Mutating a nanobody against ribosomal protein bS20

The target was small ribosomal subunit protein bS20 from an unclassified Candidatus Dependentiae bacterium: MANTKSAKKNIRKSEQRRLVNASRRTAVKTSIKKVNVALEAGATKEVAEQLLRTVSAELGRAKSKGTIHRNAAARRMSRLAKKVAGAYATK

The starting nanobody, numbered sequentially along its chain, was: EVQLQESGGGLVQAGGSLRLSCAASGSGSSFYMKGWYRQAPGKQREVVAVIFDDGLTAYVDSVKGRFTISRDNAKNTVYLQMNSLKPEDTAVYYCNVRRESETGWNEWGKGTLVTVSS

Nothing was tested at the bench, and every structure and effect on binding described here came from a model.

The first candidate carried R99L, in CDR3, and was predicted to form its complex with the target less readily than the starting design. Neither arginine nor leucine held a steady target contact at this position, but the neighbors changed: the binder's Arg98 stopped packing on target Glu40, and its Glu100 stopped packing on target Lys33. Arg99 may have helped indirectly, by positioning the loop.

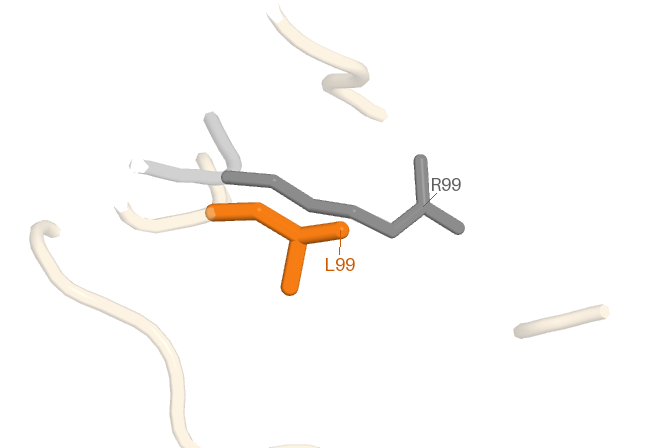
R99L, with no target residue near enough to draw; the close-ups show old side chains in gray, new ones in orange and target residues in blue. The close-ups each come from a single predicted structure, whose polar contacts are dashed; only those that persist from model to model count as bonds in the text.

Given M33Y/F52G/Y59W, the next candidate was expected to fall far short of the working design, still the starting sequence. The model could not dock it convincingly. In CDR1, Met33 had packed on target Val37, while in CDR2 Phe52 had rested on target Lys34 and Leu51, and the backbone of Tyr59 had hydrogen-bonded to target Gln50. Trading a ring for glycine could leave a hole, but the three mutations could not be judged separately.

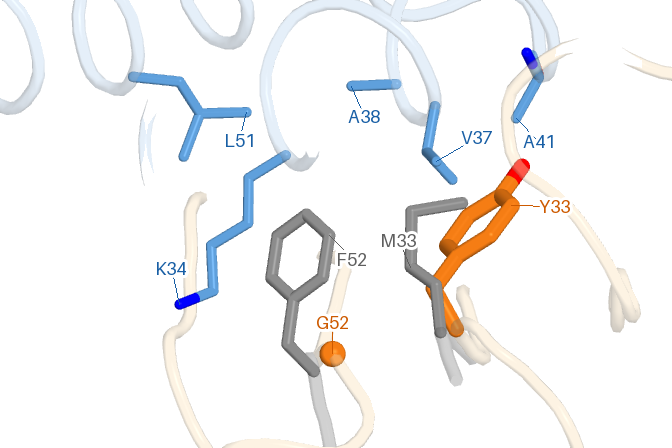
M33Y and F52G laid onto the earlier pose, near target Lys34, Val37, Ala38, Ala41 and Leu51.

The predicted consequence of Y32V, in CDR1, was weakened binding. Tyrosine had lain against target Lys33 and Val37, whereas valine made no lasting contact, and the nanobody took a different pose. The short, branched side chain probably could not reach the surface that the ring had covered.

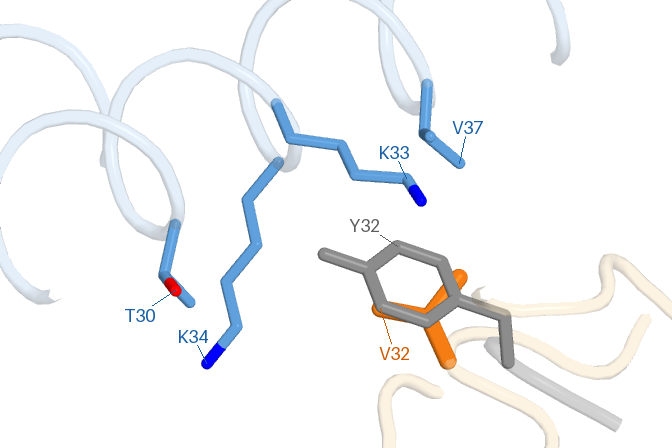
Y32V beside target Thr30, Lys33, Lys34 and Val37.

Computed affinity following F52Y turned out lower. Tyrosine kept the phenylalanine's packing on target Lys34 and Leu51 and added a hydrogen bond to the Lys34 backbone, while the binder's Arg98 lost its packing on target Glu40. A hydroxyl has to shed water to enter an interface, and the new bond may not have repaid that cost.

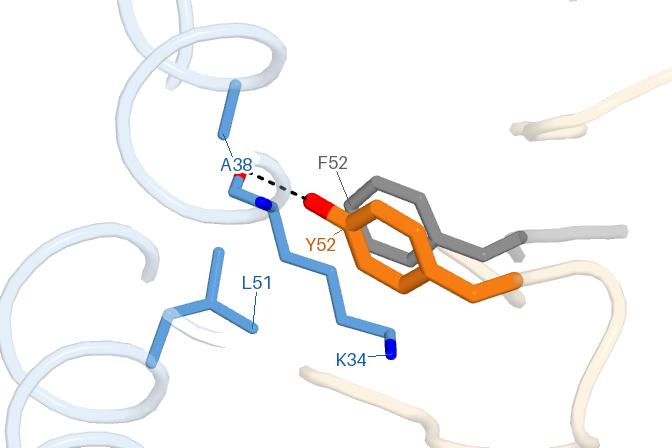
F52Y with target Lys34, Ala38 and Leu51.

With D54F in CDR2, the complex was predicted to form far less readily. Aspartate had made a salt bridge with target Lys34, and the phenylalanine variant had no reliable pose. Replacing a small, negative partner for that lysine with a bulky, neutral ring plausibly removed one of the binder's anchors.

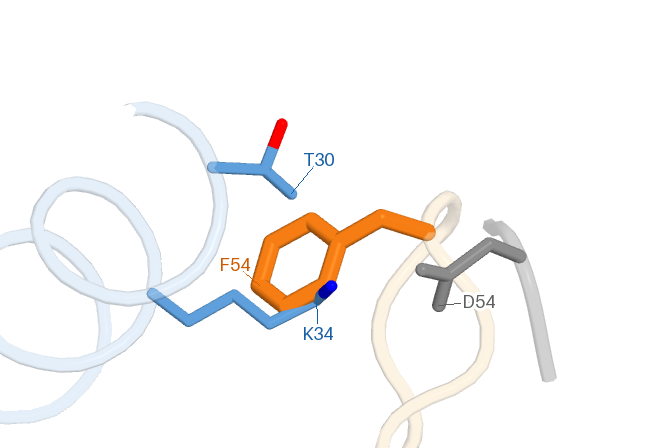
D54F laid onto the earlier pose, near target Thr30 and Lys34.

The candidate with R98T, in CDR3, was expected to bind far worse than the working design. Arginine had packed on target Val37 and Glu40 and formed a salt bridge with the latter. With threonine, the model found no placement it trusted. Length and charge had both gone at once, so this did not show which mattered.

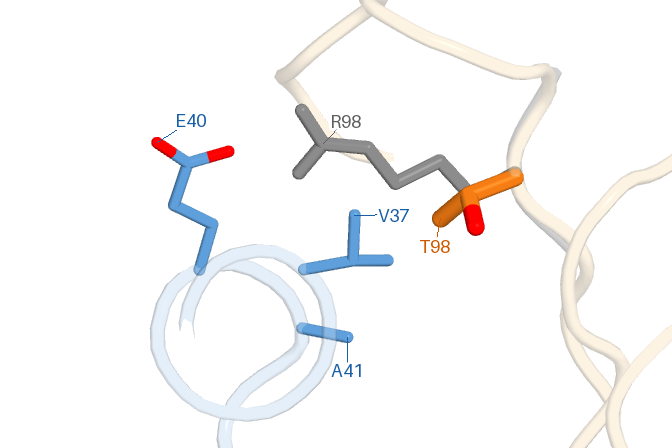
R98T with target Val37, Glu40 and Ala41.

Y32F brought a large gain in predicted binding. Phenylalanine kept the tyrosine's contacts with target Lys33 and Val37 and also packed on Lys34, while the binder's Leu56 picked up target Thr54. Lysines have long hydrocarbon stems beneath their charged tips, and together with a valine these can make a greasy bed for a ring. Dropping the hydroxyl probably let the ring settle into it. The gain came even though the binder's Arg98 lost both its packing and its salt bridge with target Glu40. This candidate became the working design.

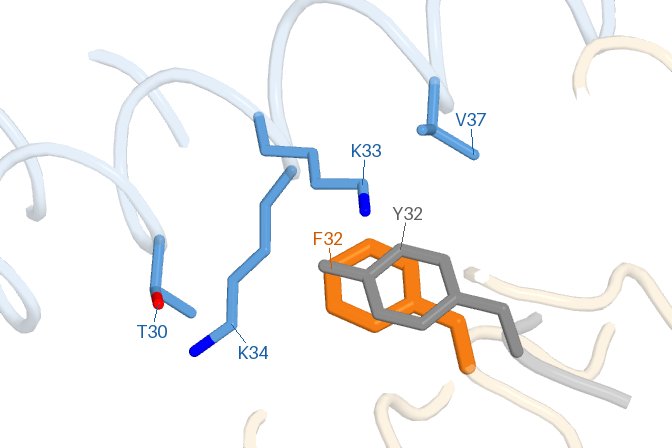
Y32F among target Thr30, Lys33, Lys34 and Val37.

Modelled affinity following E100N, in CDR3, was about unchanged. Glutamate had packed on target Lys33 and paired with its charge, whereas the shorter, neutral asparagine only grazed it. That salt bridge apparently added little, perhaps because water competed well for both charges. The working design kept Glu100.

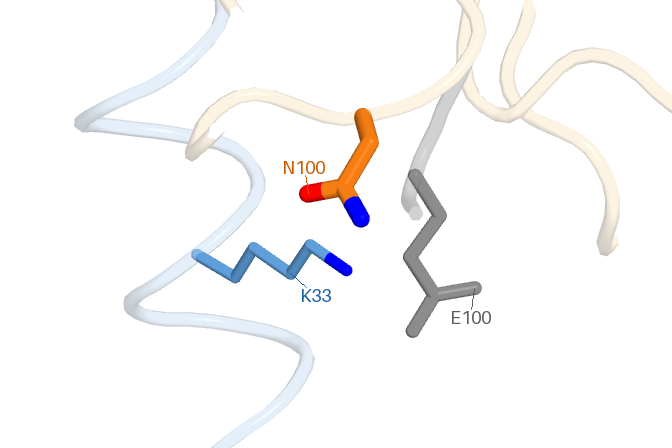
E100N beside target Lys33.

When the binder took on D54Q/Y59F/R98M, its complex was predicted to form much less readily. The pose changed. Gln54 only brushed target Lys34 and Leu51 where aspartate had made a salt bridge, and Phe59 skimmed target Ala41 and Gly42 instead of keeping the backbone bond to Gln50. Met98 packed on target Lys33, whereas the working design's arginine had sat on Ala41. Several anchors had shifted together, so no single mutation could take the blame.

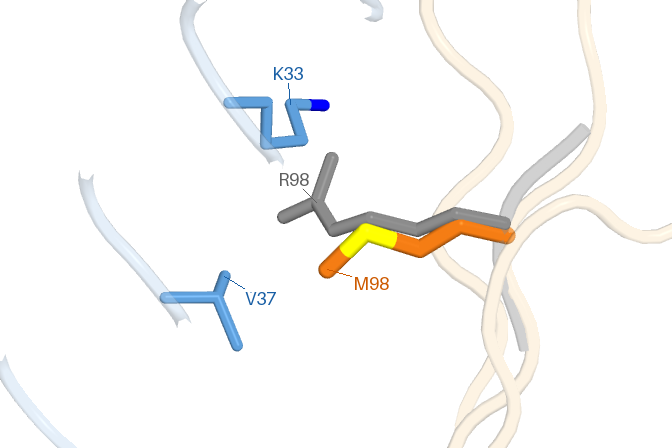
R98M near target Lys33 and Val37, with the old binder laid onto the new pose.

Given F31I/F32Y/T57S, the candidate was expected to trail the working design by a wide margin. Position 31 in CDR1 had no steady contact before or after, and position 57 in CDR2 lost only a faint touch on target Gln50. The restored Tyr32 kept target Lys33 and Val37 but gave up Lys34. The binder's Arg98 regained its salt bridge with target Glu40 and Trp105 packed on target Ala41, without rescuing the result. Undoing Y32F was the likeliest cause, given its effect alone, though the other mutations may have contributed.

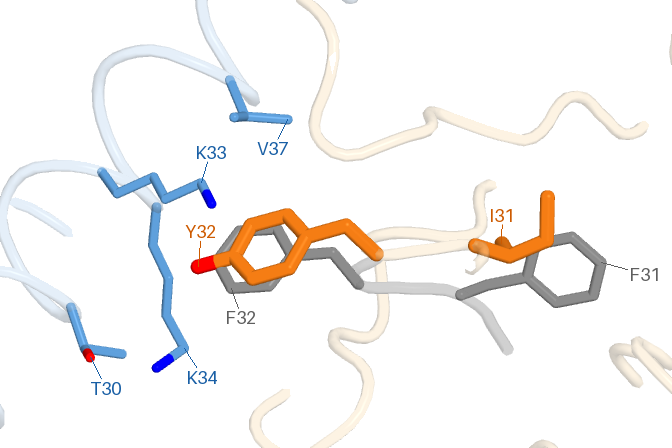
F32Y and F31I with target Thr30, Lys33, Lys34 and Val37.

The computed consequence of M33F/T57S/E102P was strengthened binding. Met33 had packed on target Val37 and Ala38, and phenylalanine covered Val37 and Ala41, a nonpolar stretch of helix that should suit a flat ring. Ser57 touched target Gln50 as lightly as threonine had, and position 102 in CDR3 made no steady contact as either glutamate or proline. The new ring might explain the gain, as might a loop stiffened by proline, but neither was tested alone. All three mutations passed into the working design.

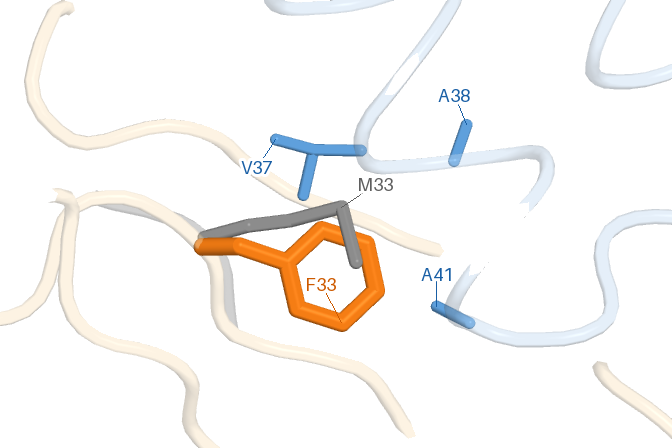
M33F against target Val37, Ala38 and Ala41.

Predicted affinity following F33W/D54Q/Y59Q came out far lower. In a different pose, Trp33 packed on target Lys33, Lys34 and Val37 and left Ala41. Gln54 offered target Lys34 a hydrogen bond in place of the salt bridge, and Gln59 bonded backbone to backbone with target Ala41 instead of holding Gln50. The larger ring or the lost charge could have upset the fit, and the new contacts did not appear to compensate.

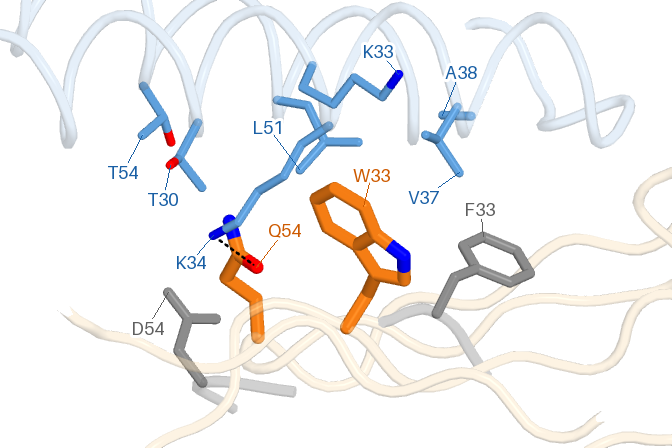
F33W and D54Q with target Thr30, Lys33, Lys34, Val37, Ala38, Leu51 and Thr54.

With R98L, the modelled complex formed far less readily, and no dependable pose emerged. Arginine's only listed partner in the working design was target Ala41, which a leucine might seem well suited to cover. That small contact did not explain so large a loss. Arginine may also have supported CDR3 or the binder's overall charge balance.

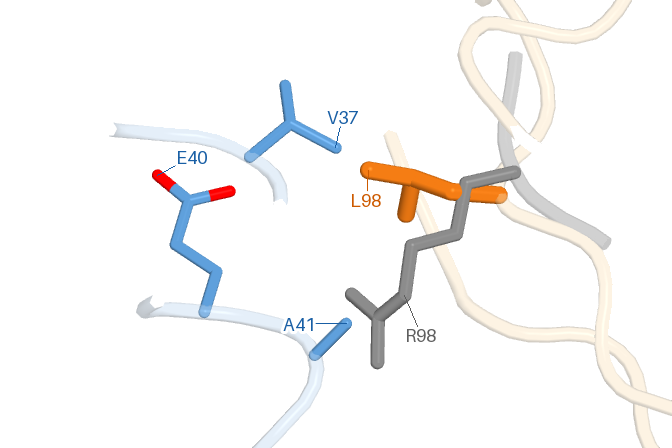
R98L laid onto the earlier pose, near target Val37, Glu40 and Ala41.

The R98Y candidate was expected to fall well below the working design. The nanobody docked differently, with tyrosine on target Thr30 and Lys33 instead of arginine on Ala41. A ring had now fared no better here than polar or aliphatic replacements, suggesting that the pose relied on arginine itself, even without a salt bridge to target Glu40.

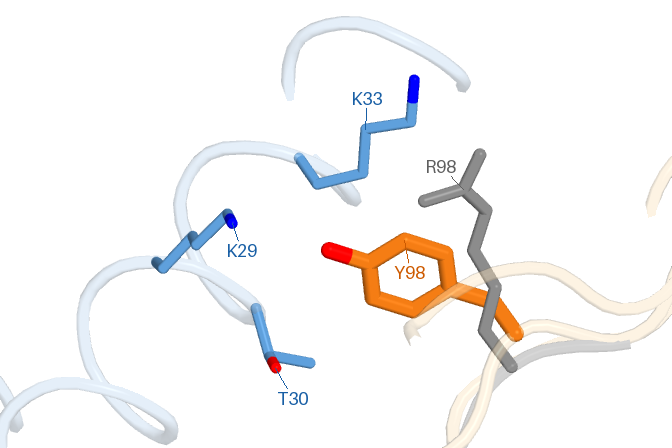
R98Y near target Lys29, Thr30 and Lys33, with the old binder laid onto the new pose.

F32G resulted in weaker predicted binding. By this stage Phe32 packed on target Thr30, Lys33, Lys34 and Val37, and glycine, with no side chain, kept none of these contacts. As with valine earlier, the likely problem was that this patch of helix went uncovered.

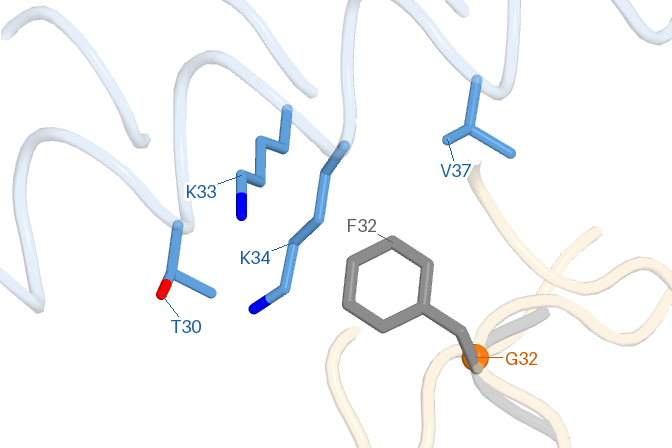
F32G facing target Thr30, Lys33, Lys34 and Val37.

Computed affinity after Y59I stayed about the same. The hydrogen bond to target Gln50 survived, and the binder's neighboring Ala58 gained packing on target Leu51. Because that bond came from the binder's backbone, it presumably did not need the tyrosine ring. The mutation was not carried forward.

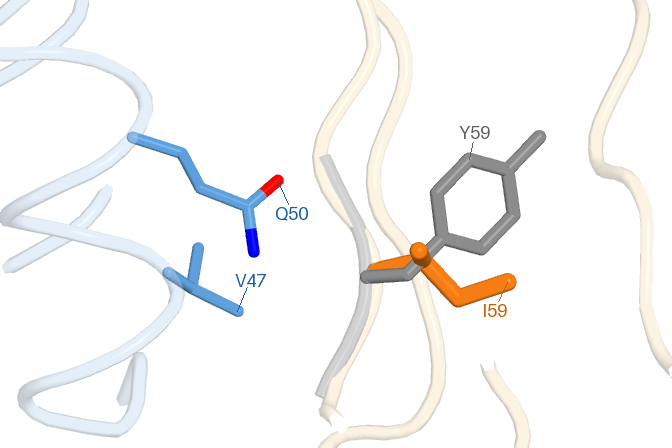
Y59I beside target Val47 and Gln50.

Once the binder carried S29F/S30T/T103S, its complex was predicted to form much less readily. Positions 29 and 30 in CDR1 had no steady target contact in either version, and position 103 in CDR3 only grazed target Glu40 in both. The contacts left this result unexplained, although a change in loop shape was one possibility.

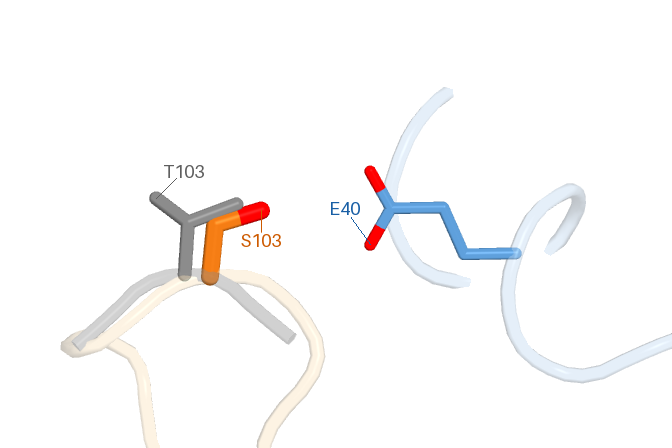
T103S near target Glu40.

Given E100Q, the candidate was expected to roughly equal the working design. Glutamine kept the packing on target Lys33 but could not form the salt bridge. Together with the asparagine result, this suggested that the charge at position 100 was dispensable. Glutamate stayed in the working design.

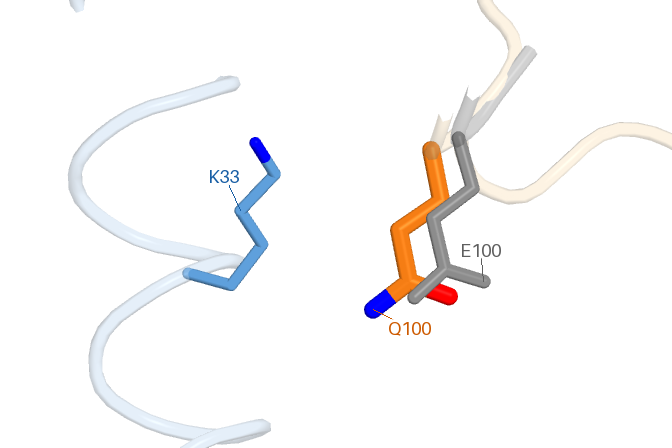
E100Q beside target Lys33.

The predicted consequence of A58D, in CDR2, was greatly weakened binding. Alanine had packed on target Val47 and Gln50. In a shifted pose, aspartate lay against target Ala43, Thr44 and Val47 and hydrogen-bonded to Thr44, including its backbone. The binder also gained a salt bridge from Asp53 to target Lys34, and packing from Phe52 to target Ala38 and from Leu56 to target Val47. However, its Phe32 left target Thr30, and both Phe33 and the framework's Tyr37 lost hold of target Ala41. A charged group probably fitted poorly where a methyl had sat, displacing the binder from better contacts.

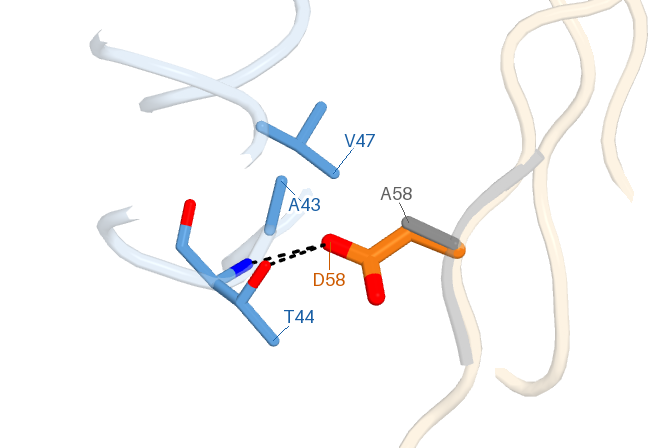
A58D near target Ala43, Thr44 and Val47, with the old binder laid onto the new pose.

The best design overall carried Y32F/M33F/T57S/E102P. It had a confidently modelled interface and was predicted to bind far better than the starting nanobody: EVQLQESGGGLVQAGGSLRLSCAASGSGSSFFFKGWYRQAPGKQREVVAVIFDDGLSAYVDSVKGRFTISRDNAKNTVYLQMNSLKPEDTAVYYCNVRRESPTGWNEWGKGTLVTVSS

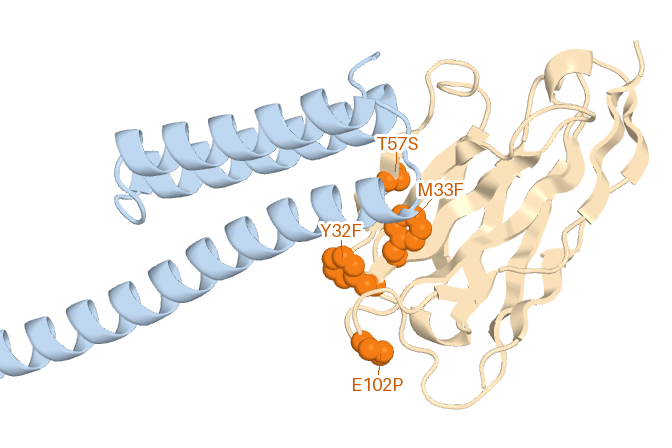
The whole final complex, with the target in pale blue, the binder in pale orange and the side chains that differ from the start as orange spheres.

For this target, the predictions favored nonpolar rings laid along the helix running from Thr30 to Ala41. The clearest preference was for phenylalanine at binder position 32, covering target Thr30, Lys33, Lys34 and Val37; tyrosine and smaller residues did worse. Phenylalanine at binder position 33 extended that cover to target Ala41, although its benefit was never isolated. At binder position 52, against target Lys34 and Leu51, phenylalanine again beat tyrosine. The small Ala58 fitted against target Val47 and Gln50, with the binder's Leu56 packing nearby on target Lys34, Leu51 and Thr54.

Among the polar residues, the predictions favored keeping the binder's Asp54 opposite target Lys34, and keeping Arg98, for which every replacement tried went with a large loss. The binder's Tyr37 hydrogen-bonded to the backbone of target Ala41, though it was never varied. There was more freedom at binder position 59, where isoleucine preserved the backbone bond to target Gln50, and at position 100, where neutral amides served about as well as glutamate.

The changes to avoid, by these predictions, were adding hydroxyls to the rings at binder positions 32 and 52, shrinking residue 32, and putting aspartate at position 58. Loop residues with little or no target contact were not automatically safe to change, and new hydrogen bonds or salt bridges did not make up for disturbed packing.